The target is an Ig-like domain-containing protein from Papilionoidea.

Target sequence: MFNLVSLLVTAALVSLQCSRQAYALLERPKLIHHNNLESNEIPTPRRRELHKYVKIDQGLPEIITNPELPLVLQCVIWGKPAPVVTWLKNGLAITDFEEDSNEIFSSHPTSVAGLMSKLVVPAPANGDVYTCVGTAGSKQKTNSTTIYTDEDSEELELPTAPLITAYYNSILQVMGSSITLPCRHYSPTKAQVYWLDRDEELIFDNSRMRVLPSGDLHIKDLSFETDMGQYTCTVKNSYGTDTASTFLYVLRG

Starting minibinder: MKDERLEKLMDKIYDMALGNEEEPSKELKDELSEEFSEFKGFTPQSVKQLFELKKHIAEMEKE

Folding the sequences together gives this model.
């Protein structure tokens, strides 16, 4: 009798302890939310019309039939703040091919950009669905295509020139902030990524500018007078090159 | 005074984008490219990129 009651009390205490641990982990994110709620309620409703915007300006056709291989899909996404793209295959996110995208994109909250994004699909199967997901802050837009092919695709590993798969057409950001300009690529062989500045001169790493391992260009402390203009990314392998330009618009404070 | 001239050119492109034009004419693009030619980092392609940027900003402001 007493042993059974003691066992039940012990089991109840262990259950409470486990629930408290799980609840404490969940509450950490919740404590962060309290501050935001207090500041937003008093004077006006949310300022939705101002701050976040995403549009797929050039998306995917509904259907692609018997595409030439490799299939190259393109999405053009405009957003405020500067958008990011996630590609899905049959609802599942696609991992990068060669470069880990780590640490990108604390884009400035008032930034505006048009992102040019490509996905290389060497061997699509009949009925595959590809989706581009454009995200700007908390807003998303999606666009999908379904692939129909008569035959099993055969992946050919022919050596080819590289292809730039992510870059801004243009980006606007305030002076005094830092920015990262993407230049992602697909290349079947090792490739070099380099940038030319607005004077068409090669960018070397320094205290203000650094070409990241991903190929992206990081620029600190933007200046309206010295930094606004066209920046050119080139990706080169032993079979050729690809080139894309980004217009950086530095906004005066 | 290059800064003030550049800002006026930027405003001119913004005003064209507010007009909801799909793309400026070739003659206008060539004229703007010559006006921009003394500013580093501007090319005929960058004039088109800047027009597209301003047009999308104008669309965002209407929403």
């Amino acid at each position: 009798m007493f042993n059974l009651v003691s066992l039940l009390v012990t089991a109840a205490l262990v259950s409470l302890q486990c629930s408290r641990q799980a609840y404490a982990l969940l509450e950490r994110p919740k404590l962060i939310h309290h501050n935001n709620l207090e500041s937003n309620e008093i004077p006006t409703p949310r300022r939705r019309e101002l701050h976040k915007y995403v549009k797929i300006d050039q998306g995917l056709p509904e259907i692609i039939t018997n595409p030439e291989l490799p299939l190259v899909l393109q999405c053009v996404i405009w957003g405020k703040p500067a958008p990011v793209v996630t590609w899905l295959k049959n609802g599942l996110a696609i991992t990068d091919f060669e470069e880990d995208s780590n640490e990108i994109f604390s884009s400035h909250p008032t930034s505006v950009a048009g992102l040019m994004s490509k996905l290389v699909v060497p061997a699509p199967a009949n009925g595959d669905v590809y989706t581009c997901v454009g995200t700007a802050g908390s807003k998303q837009k999606t666009n999908s295509t379904t692939i129909y092919t008569d035959e099993d695709s055969e992946e050919l590993e022919l050596p080819t020139a590289p292809l730039i798969t992510a870059y801004y057409n243009s980006i606007l950001q305030v002076m005094g902030s830092s920015i990262t300009l993407p230049c992602r690529h697909y290349s079947p062989t090792k490739a070099q990524v380099y940038w030319l500045d607005r004077d068409e001169e090669l960018i070397f790493d320094n205290s203000r500018m650094r070409v990241l391992p991903s190929g992206d260009l990081h620029i600190k402390d933007l200046s309206f007078e010295t930094d606004m203009g066209q920046y050119t990314c080139t990706v080169k392998n032993s079979y050729g090159t690809d080139t894309a330009s980004t217009f950086l618009y530095v906004l005066r404070g | 005074m290059k800064d003030e001239r550049l800002e006026k050119l930027m405003d001119k492109i913004y005003d064209m984008a507010l007009g909801n034009e799909e793309e400026p004419s070739k003659e206008l693009k060539d004229e703007l490219s010559e006006e921009f030619s003394e500013f580093k980092g501007f090319t005929p392609q960058s004039v088109k990129q800047l027009f597209e940027l301003k047009k999308h900003i104008a669309e965002m402001e209407k929403e």

All structures and binding effects described here were computed, and none was measured.

The first variant put isoleucine in place of Gly41, a binder loop residue that made backbone-to-backbone hydrogen bonds with the target's Arg198 and Gln230. It was a poorer predicted binder than its parent, the starting design. Ile41 packed against the target's Met228 and Gly229, but the backbone bonds vanished, along with contacts from the binder's Phe42, Thr43 and Gln49. The loop probably needed glycine's small size and flexibility to lie close to the target.

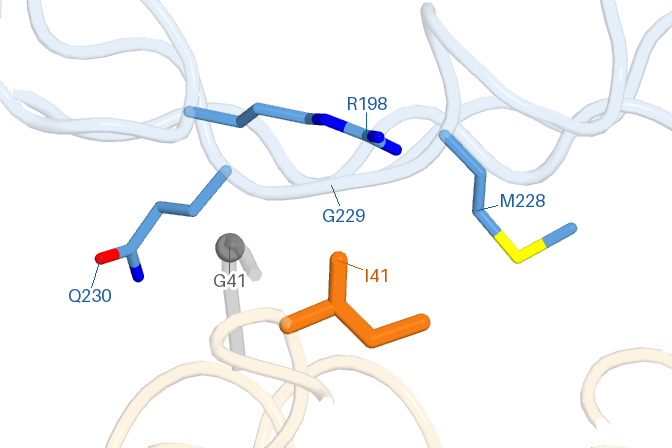
Isoleucine in place of Gly41 near target Arg198 and Gln230, with the old side chain gray, the new one orange and target residues blue. The close-ups each come from a single predicted structure, whose polar contacts are dashed; the text follows the consensus of the predictions, so the two can differ.

Next came valine in place of Asp3, which sat in helix 1 against the target's Phe224 and Glu225 and formed a salt bridge with its Arg252. Predicted binding was essentially unchanged. Valine packed on all three, so losing the bridge may have been offset by removing a negative charge beside Glu225.

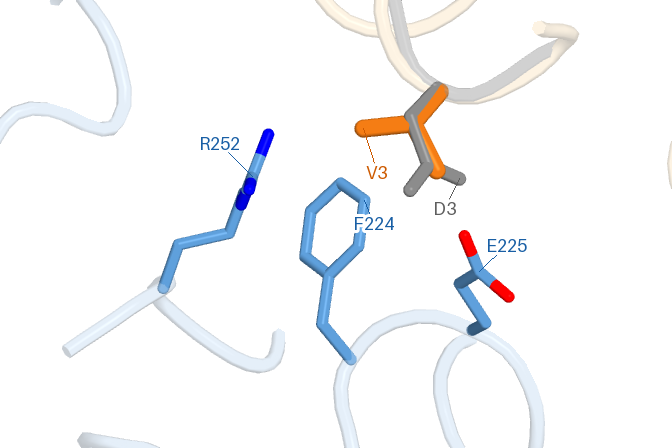
Valine in place of Asp3 by target Phe224, Glu225 and Arg252, with the old binder laid onto the new pose.

In helix 3, valine was tried in place of His56, which rested on the target's Trp78. This variant scored about level with the parent. The pose shifted, but valine still reached Trp78, suggesting that this contact did not require a ring.

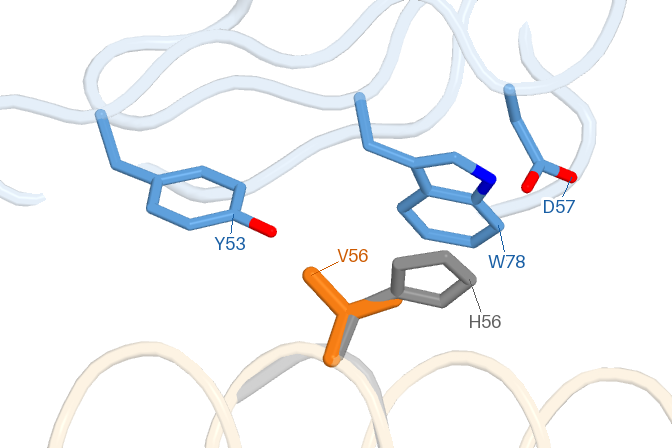
Valine in place of His56 near target Tyr53, Asp57 and Trp78.

Phenylalanine then went in place of Gln49. This helix 3 glutamine hydrogen-bonded to the backbone of the target's Asn169 and Ser245 and packed against its Phe247. Predicted binding was sharply reduced, and no reliable pose emerged. A phenyl ring cannot replace an amide's hydrogen bonds, and its bulk may also have crowded the site.

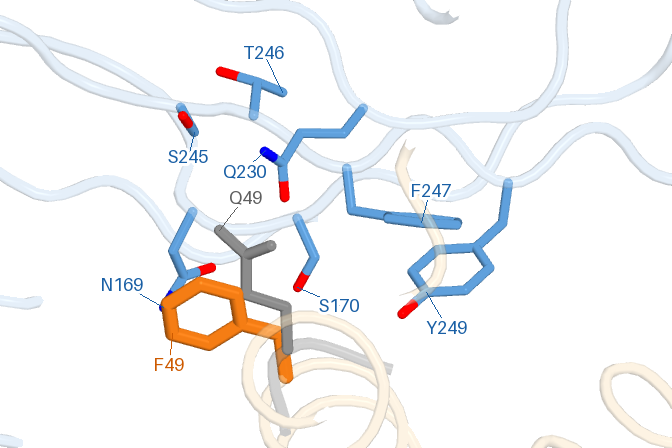
Phenylalanine in place of Gln49 among target Asn169, Ser245 and Phe247.

Another variant combined leucine in place of Glu7, proline in place of Gln49, tyrosine in place of His56 and phenylalanine in place of Met60. Glu7 had formed a salt bridge with the target's Arg252, while Met60 lay against its Tyr53, Trp78, Gly79 and Val112. The combination scored far below the parent and could not be placed with confidence. Proline is a likely culprit, since it removes the Gln49 amide and tends to break helices, but the other mutations may have contributed.

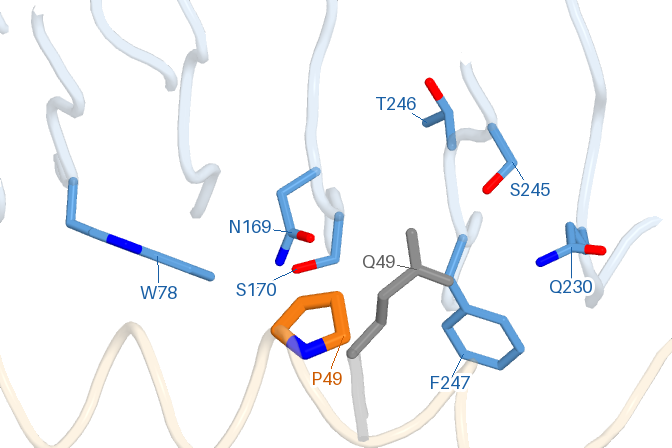
Proline in place of Gln49 near target Asn169, Ser245 and Phe247, with the variant laid onto the parent's pose.

Aspartate in place of Glu7 came with tyrosine in place of Phe42 and glutamate in place of His56. The old residues had packed on the target's Phe224, Phe247 and Trp78, respectively. The modelled interface deteriorated. In a shifted pose, neither Asp7 nor Tyr42 kept a steady contact. Glu56 gained a salt bridge to the target's Lys55 but also sat near its negative Asp57, which probably limited any compensation.

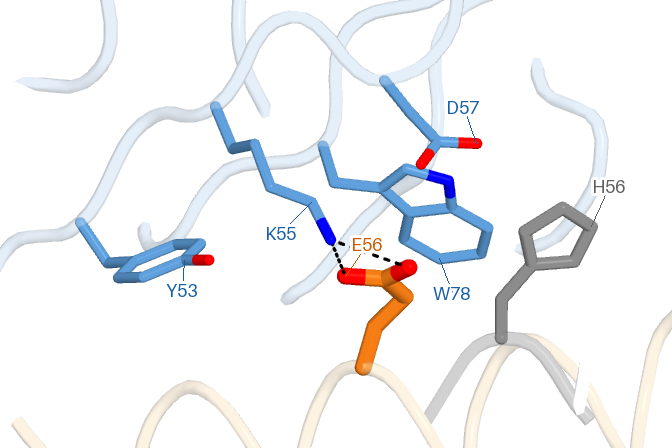
Glutamate in place of His56 by target Lys55, Asp57 and Trp78, with the old binder laid onto the new pose.

The next variant carried valine in place of Asp3, alanine in place of Glu7, aspartate in place of Ser46 and glutamine in place of Leu53. Ser46 had touched the target's Phe247, and Leu53 had nestled among its Trp78, Val112, Ser170, Leu172 and Tyr249. This was a much poorer predicted binder, with no dependable pose. Val3 had been tolerated alone, so suspicion fell on the rest, which removed the other bridge to Arg252 and put a charge and an amide against largely nonpolar surface.

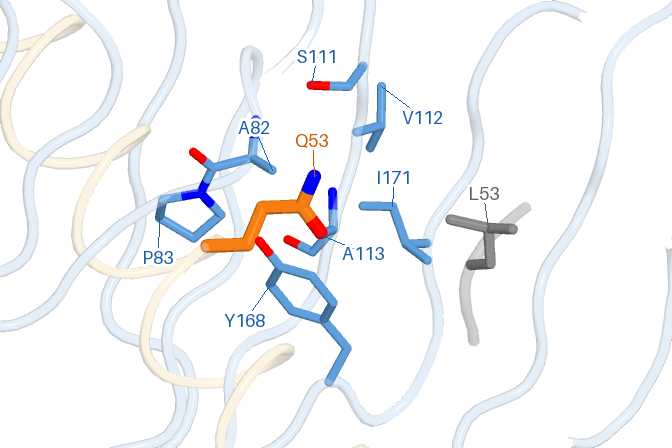
Glutamine in place of Leu53 near target Ser111, Val112 and Ile171, with the variant laid onto the parent's pose.

Phenylalanine in place of Leu6, isoleucine in place of Gln45 and tyrosine in place of Met60 were tested together. Leu6 and Gln45 had only grazed the target, whereas Met60 spanned the patch around its Trp78. The variant was predicted to bind more weakly. Phe6 packed on the target's Phe224 and Met228, but the binder's Asp3 lost its salt bridge, and Ile45 remained marginal. Tyr60 packed only on the target's Tyr53, perhaps because a rigid ring could not follow the surface as methionine had.

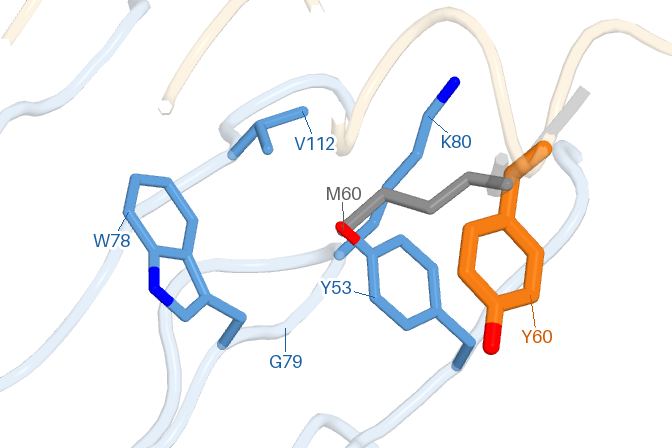
Tyrosine in place of Met60 near target Tyr53, Trp78 and Val112.

Methionine was then put in place of both Lys40 and Phe42, with glutamine in place of Leu53 and aspartate in place of Glu63. Lys40 had paired with the target's Asp199, and Glu63 had leaned on its Tyr53. Predicted binding fell steeply, leaving no trustworthy pose. Both variants containing Gln53 had now behaved this way, consistent with a need for a hydrophobic residue there, though neither isolated the mutation.

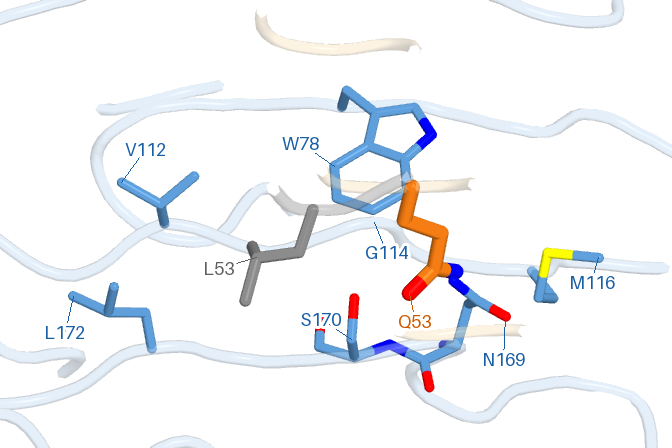
Glutamine in place of Leu53 near target Trp78, Val112 and Leu172, with the variant laid onto the parent's pose.

Back in helix 1, leucine was tried in place of Met10, which packed on the target's Met228 and Tyr249. The modelled interface improved, and this variant became the parent. Leucine kept the same partners, so the contacts did not explain the gain. It may have filled the space with less flexibility to lose on binding.

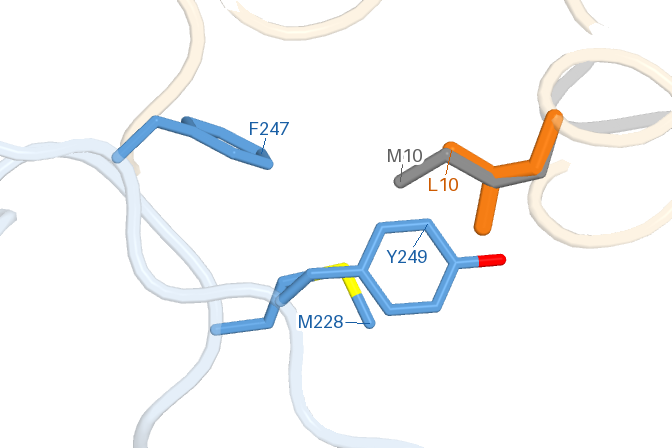
Leucine in place of Met10 beside target Met228, Phe247 and Tyr249.

Glutamine went in place of the terminal Glu63, which in this parent only brushed the target's His51. Predicted binding barely moved, and the parent was kept. Gln63 packed on the target's Tyr53 while the binder's Met60 lost touch with Trp78, possibly an even trade.

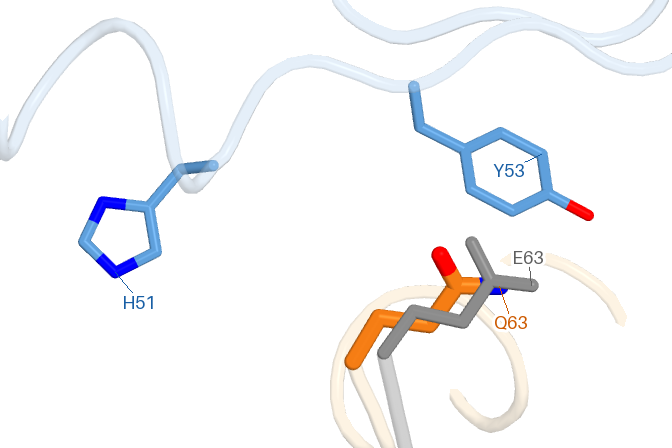
Glutamine in place of Glu63 near target His51 and Tyr53.

The following variant had serine in place of Asp3, threonine in place of Phe42, methionine in place of Leu50 and asparagine in place of Glu52. On the target, Asp3 had paired with Arg252, Phe42 had covered Met228 and Phe247, Leu50 had touched Phe247 and Tyr249, and Glu52 had reached Trp78 and Asn169. It scored far below the parent. Ser3 lacked the bridge, Thr42 had no stable contact, Met50 lost Tyr249 and Asn52 hardly reached its partners. The losses probably added up.

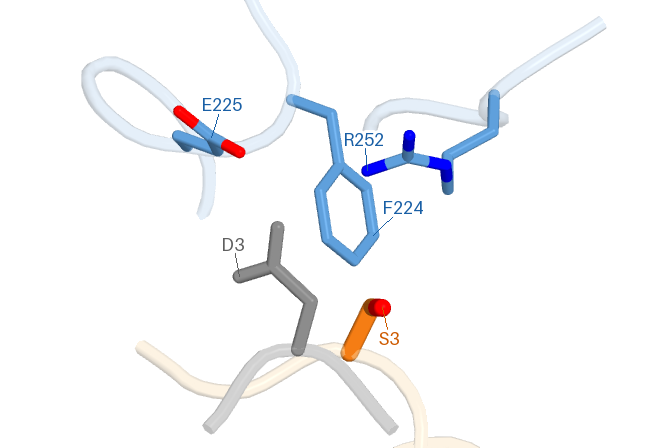
Serine in place of Asp3 by target Phe224, Glu225 and Arg252.

Isoleucine in place of Leu10 was combined with histidine in place of Gln45 and serine in place of Glu63. Leu10 had contacted the target's Met228 and Tyr249, and Gln45 in this parent hydrogen-bonded to its Ser245. Predicted binding was about the same, so none was carried forward. Ile10 kept only Tyr249, His45 preserved the hydrogen bond and Ser63 touched the target's Tyr53. Small gains and losses may have cancelled.

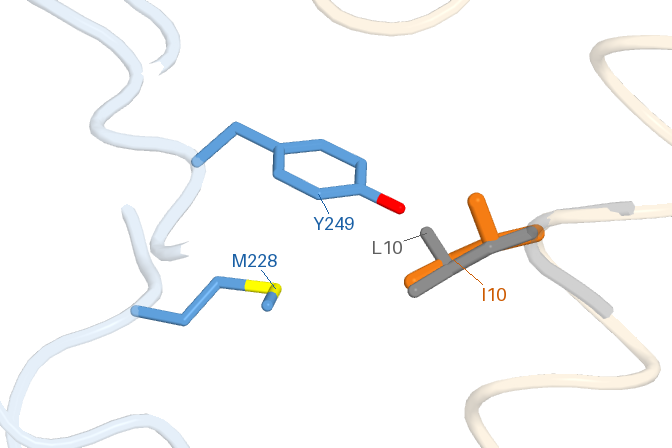
Isoleucine in place of Leu10 beside target Met228 and Tyr249.

Then came arginine in place of Lys40, methionine in place of Leu50, valine in place of Leu53 and glutamine in place of Glu63. Both leucines had packed on the target's Tyr249, and Lys40 had bridged to its Asp199. The result was a poorer predicted binder. Arg40 kept the bridge, but neither Met50 nor Val53 packed on Tyr249, and the binder's Gln45 and Gln49 lost hydrogen bonds to the target's Ser245. Leucine's shape seemed to matter as well as its hydrophobicity.

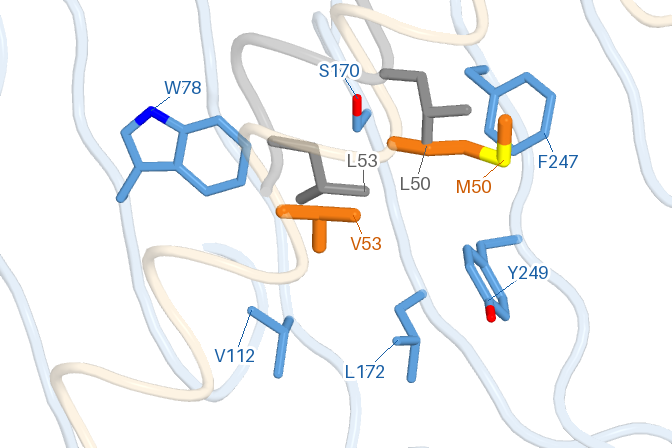
Valine in place of Leu53 and methionine in place of Leu50 near target Trp78, Phe247 and Tyr249.

A further variant brought glutamine in place of both Asp15 and Glu63, glycine in place of Ser46 and isoleucine in place of Met60. Asp15 had no steady contact, Ser46 packed on the target's Gln230 and Phe247, and Met60 lay across its Tyr53, Trp78, Gly79, Lys80 and Val112. It was predicted to bind more tightly and became the parent. Gln15 stayed off the target, Gly46 barely met it, Ile60 kept Tyr53, Lys80 and Val112, and Gln63 touched Tyr53. These mostly sparser contacts did not account for the gain, and no single mutation could be credited.

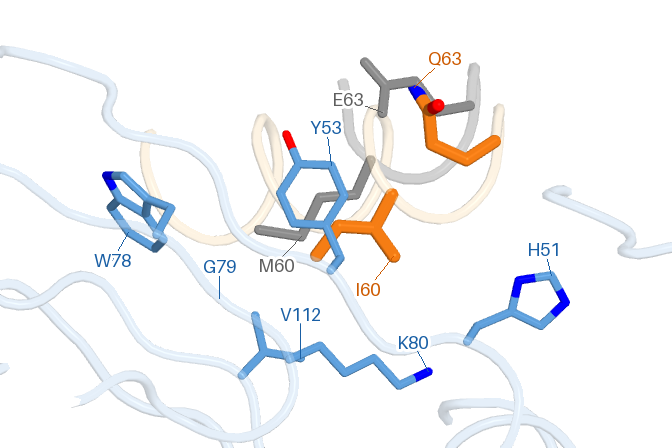
Isoleucine in place of Met60 and glutamine in place of Glu63 near target Tyr53, Lys80 and Val112.

Lysine in place of Glu22 and leucine in place of Lys29, both without steady target contacts, accompanied proline in place of Lys40. That lysine had packed on the target's Arg198 and Asp199 and formed a salt bridge with the latter. Predicted binding was improved, and all three mutations were carried forward. Pro40 kept the packing without the bridge, and the binder's Asp3 gained packing on Arg252. Proline may have stiffened the loop beside Gly41, although Lys22 and Leu29, still off the target, could have helped through the binder's fold.

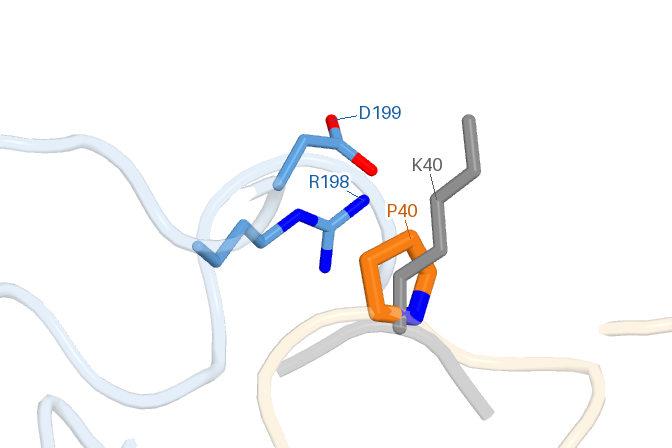
Proline in place of Lys40 by target Arg198 and Asp199.

Valine in place of Asp3 returned alongside serine in place of Thr43 and glutamate in place of Lys62. Asp3 had bridged to the target's Arg252, Thr43 had hydrogen-bonded to its Gln230, and Lys62 had no lasting contact. The variant scored on a par with the parent, which was retained. Val3 packed on the target's Phe224 and Glu225, and Glu62 stayed clear. Ser43 kept the hydrogen bond, suggesting that a hydroxyl was enough there.

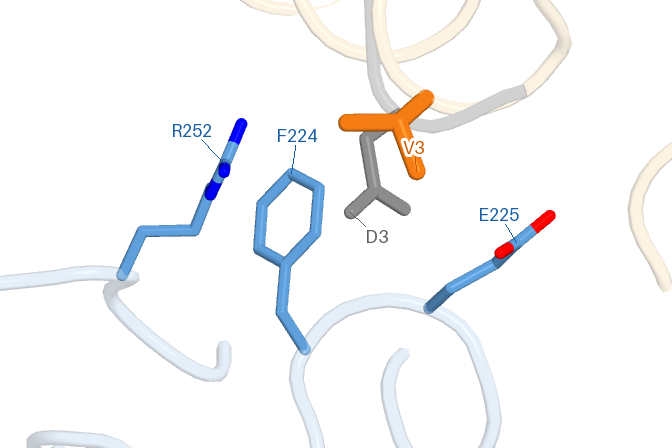
Valine in place of Asp3 near target Phe224, Glu225 and Arg252.

The best design overall was therefore the parent carrying Leu10, Gln15, Lys22, Leu29, Pro40, Gly46, Ile60 and Gln63. It was a far better predicted binder than the start, with a confidently modelled interface.

Final sequence: MKDERLEKLLDKIYQMALGNEKEPSKELLDELSEEFSEFPGFTPQGVKQLFELKKHIAEIEKQ

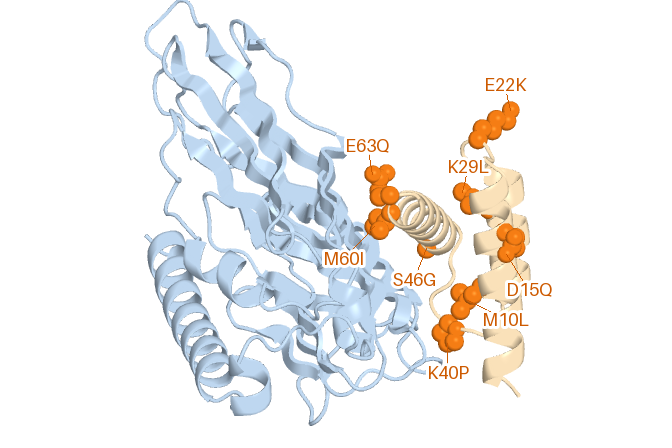
The final complex, with the target pale blue, the binder pale orange and side chains that differ from the start as orange spheres.

For this target, the predictions favored hydrophobic side chains across its Met228, Phe247, Tyr249 and Leu172, supplied by the binder's Leu10, Phe42, Leu50 and Leu53. They also favored two polar anchors in the binder: Gly41, pairing backbone to backbone with the target's Arg198 and Gln230, and Gln49, bonding to its Asn169 and Ser245. The best design added a hydroxyl at position 43, Glu7 against the target's Arg252 and a compact aliphatic residue at 60 against its Tyr53. Binder positions 3, 56 and 63 were more forgiving, and the salt bridge at 40 was dispensable.

The clearest things to avoid were bulky hydrophobic replacements for Gly41 or Gln49, each of which reduced predicted binding alone. Evidence from combined mutations also argued against polar residues at 42 or 53, methionine at 50 and aromatic rings at 60.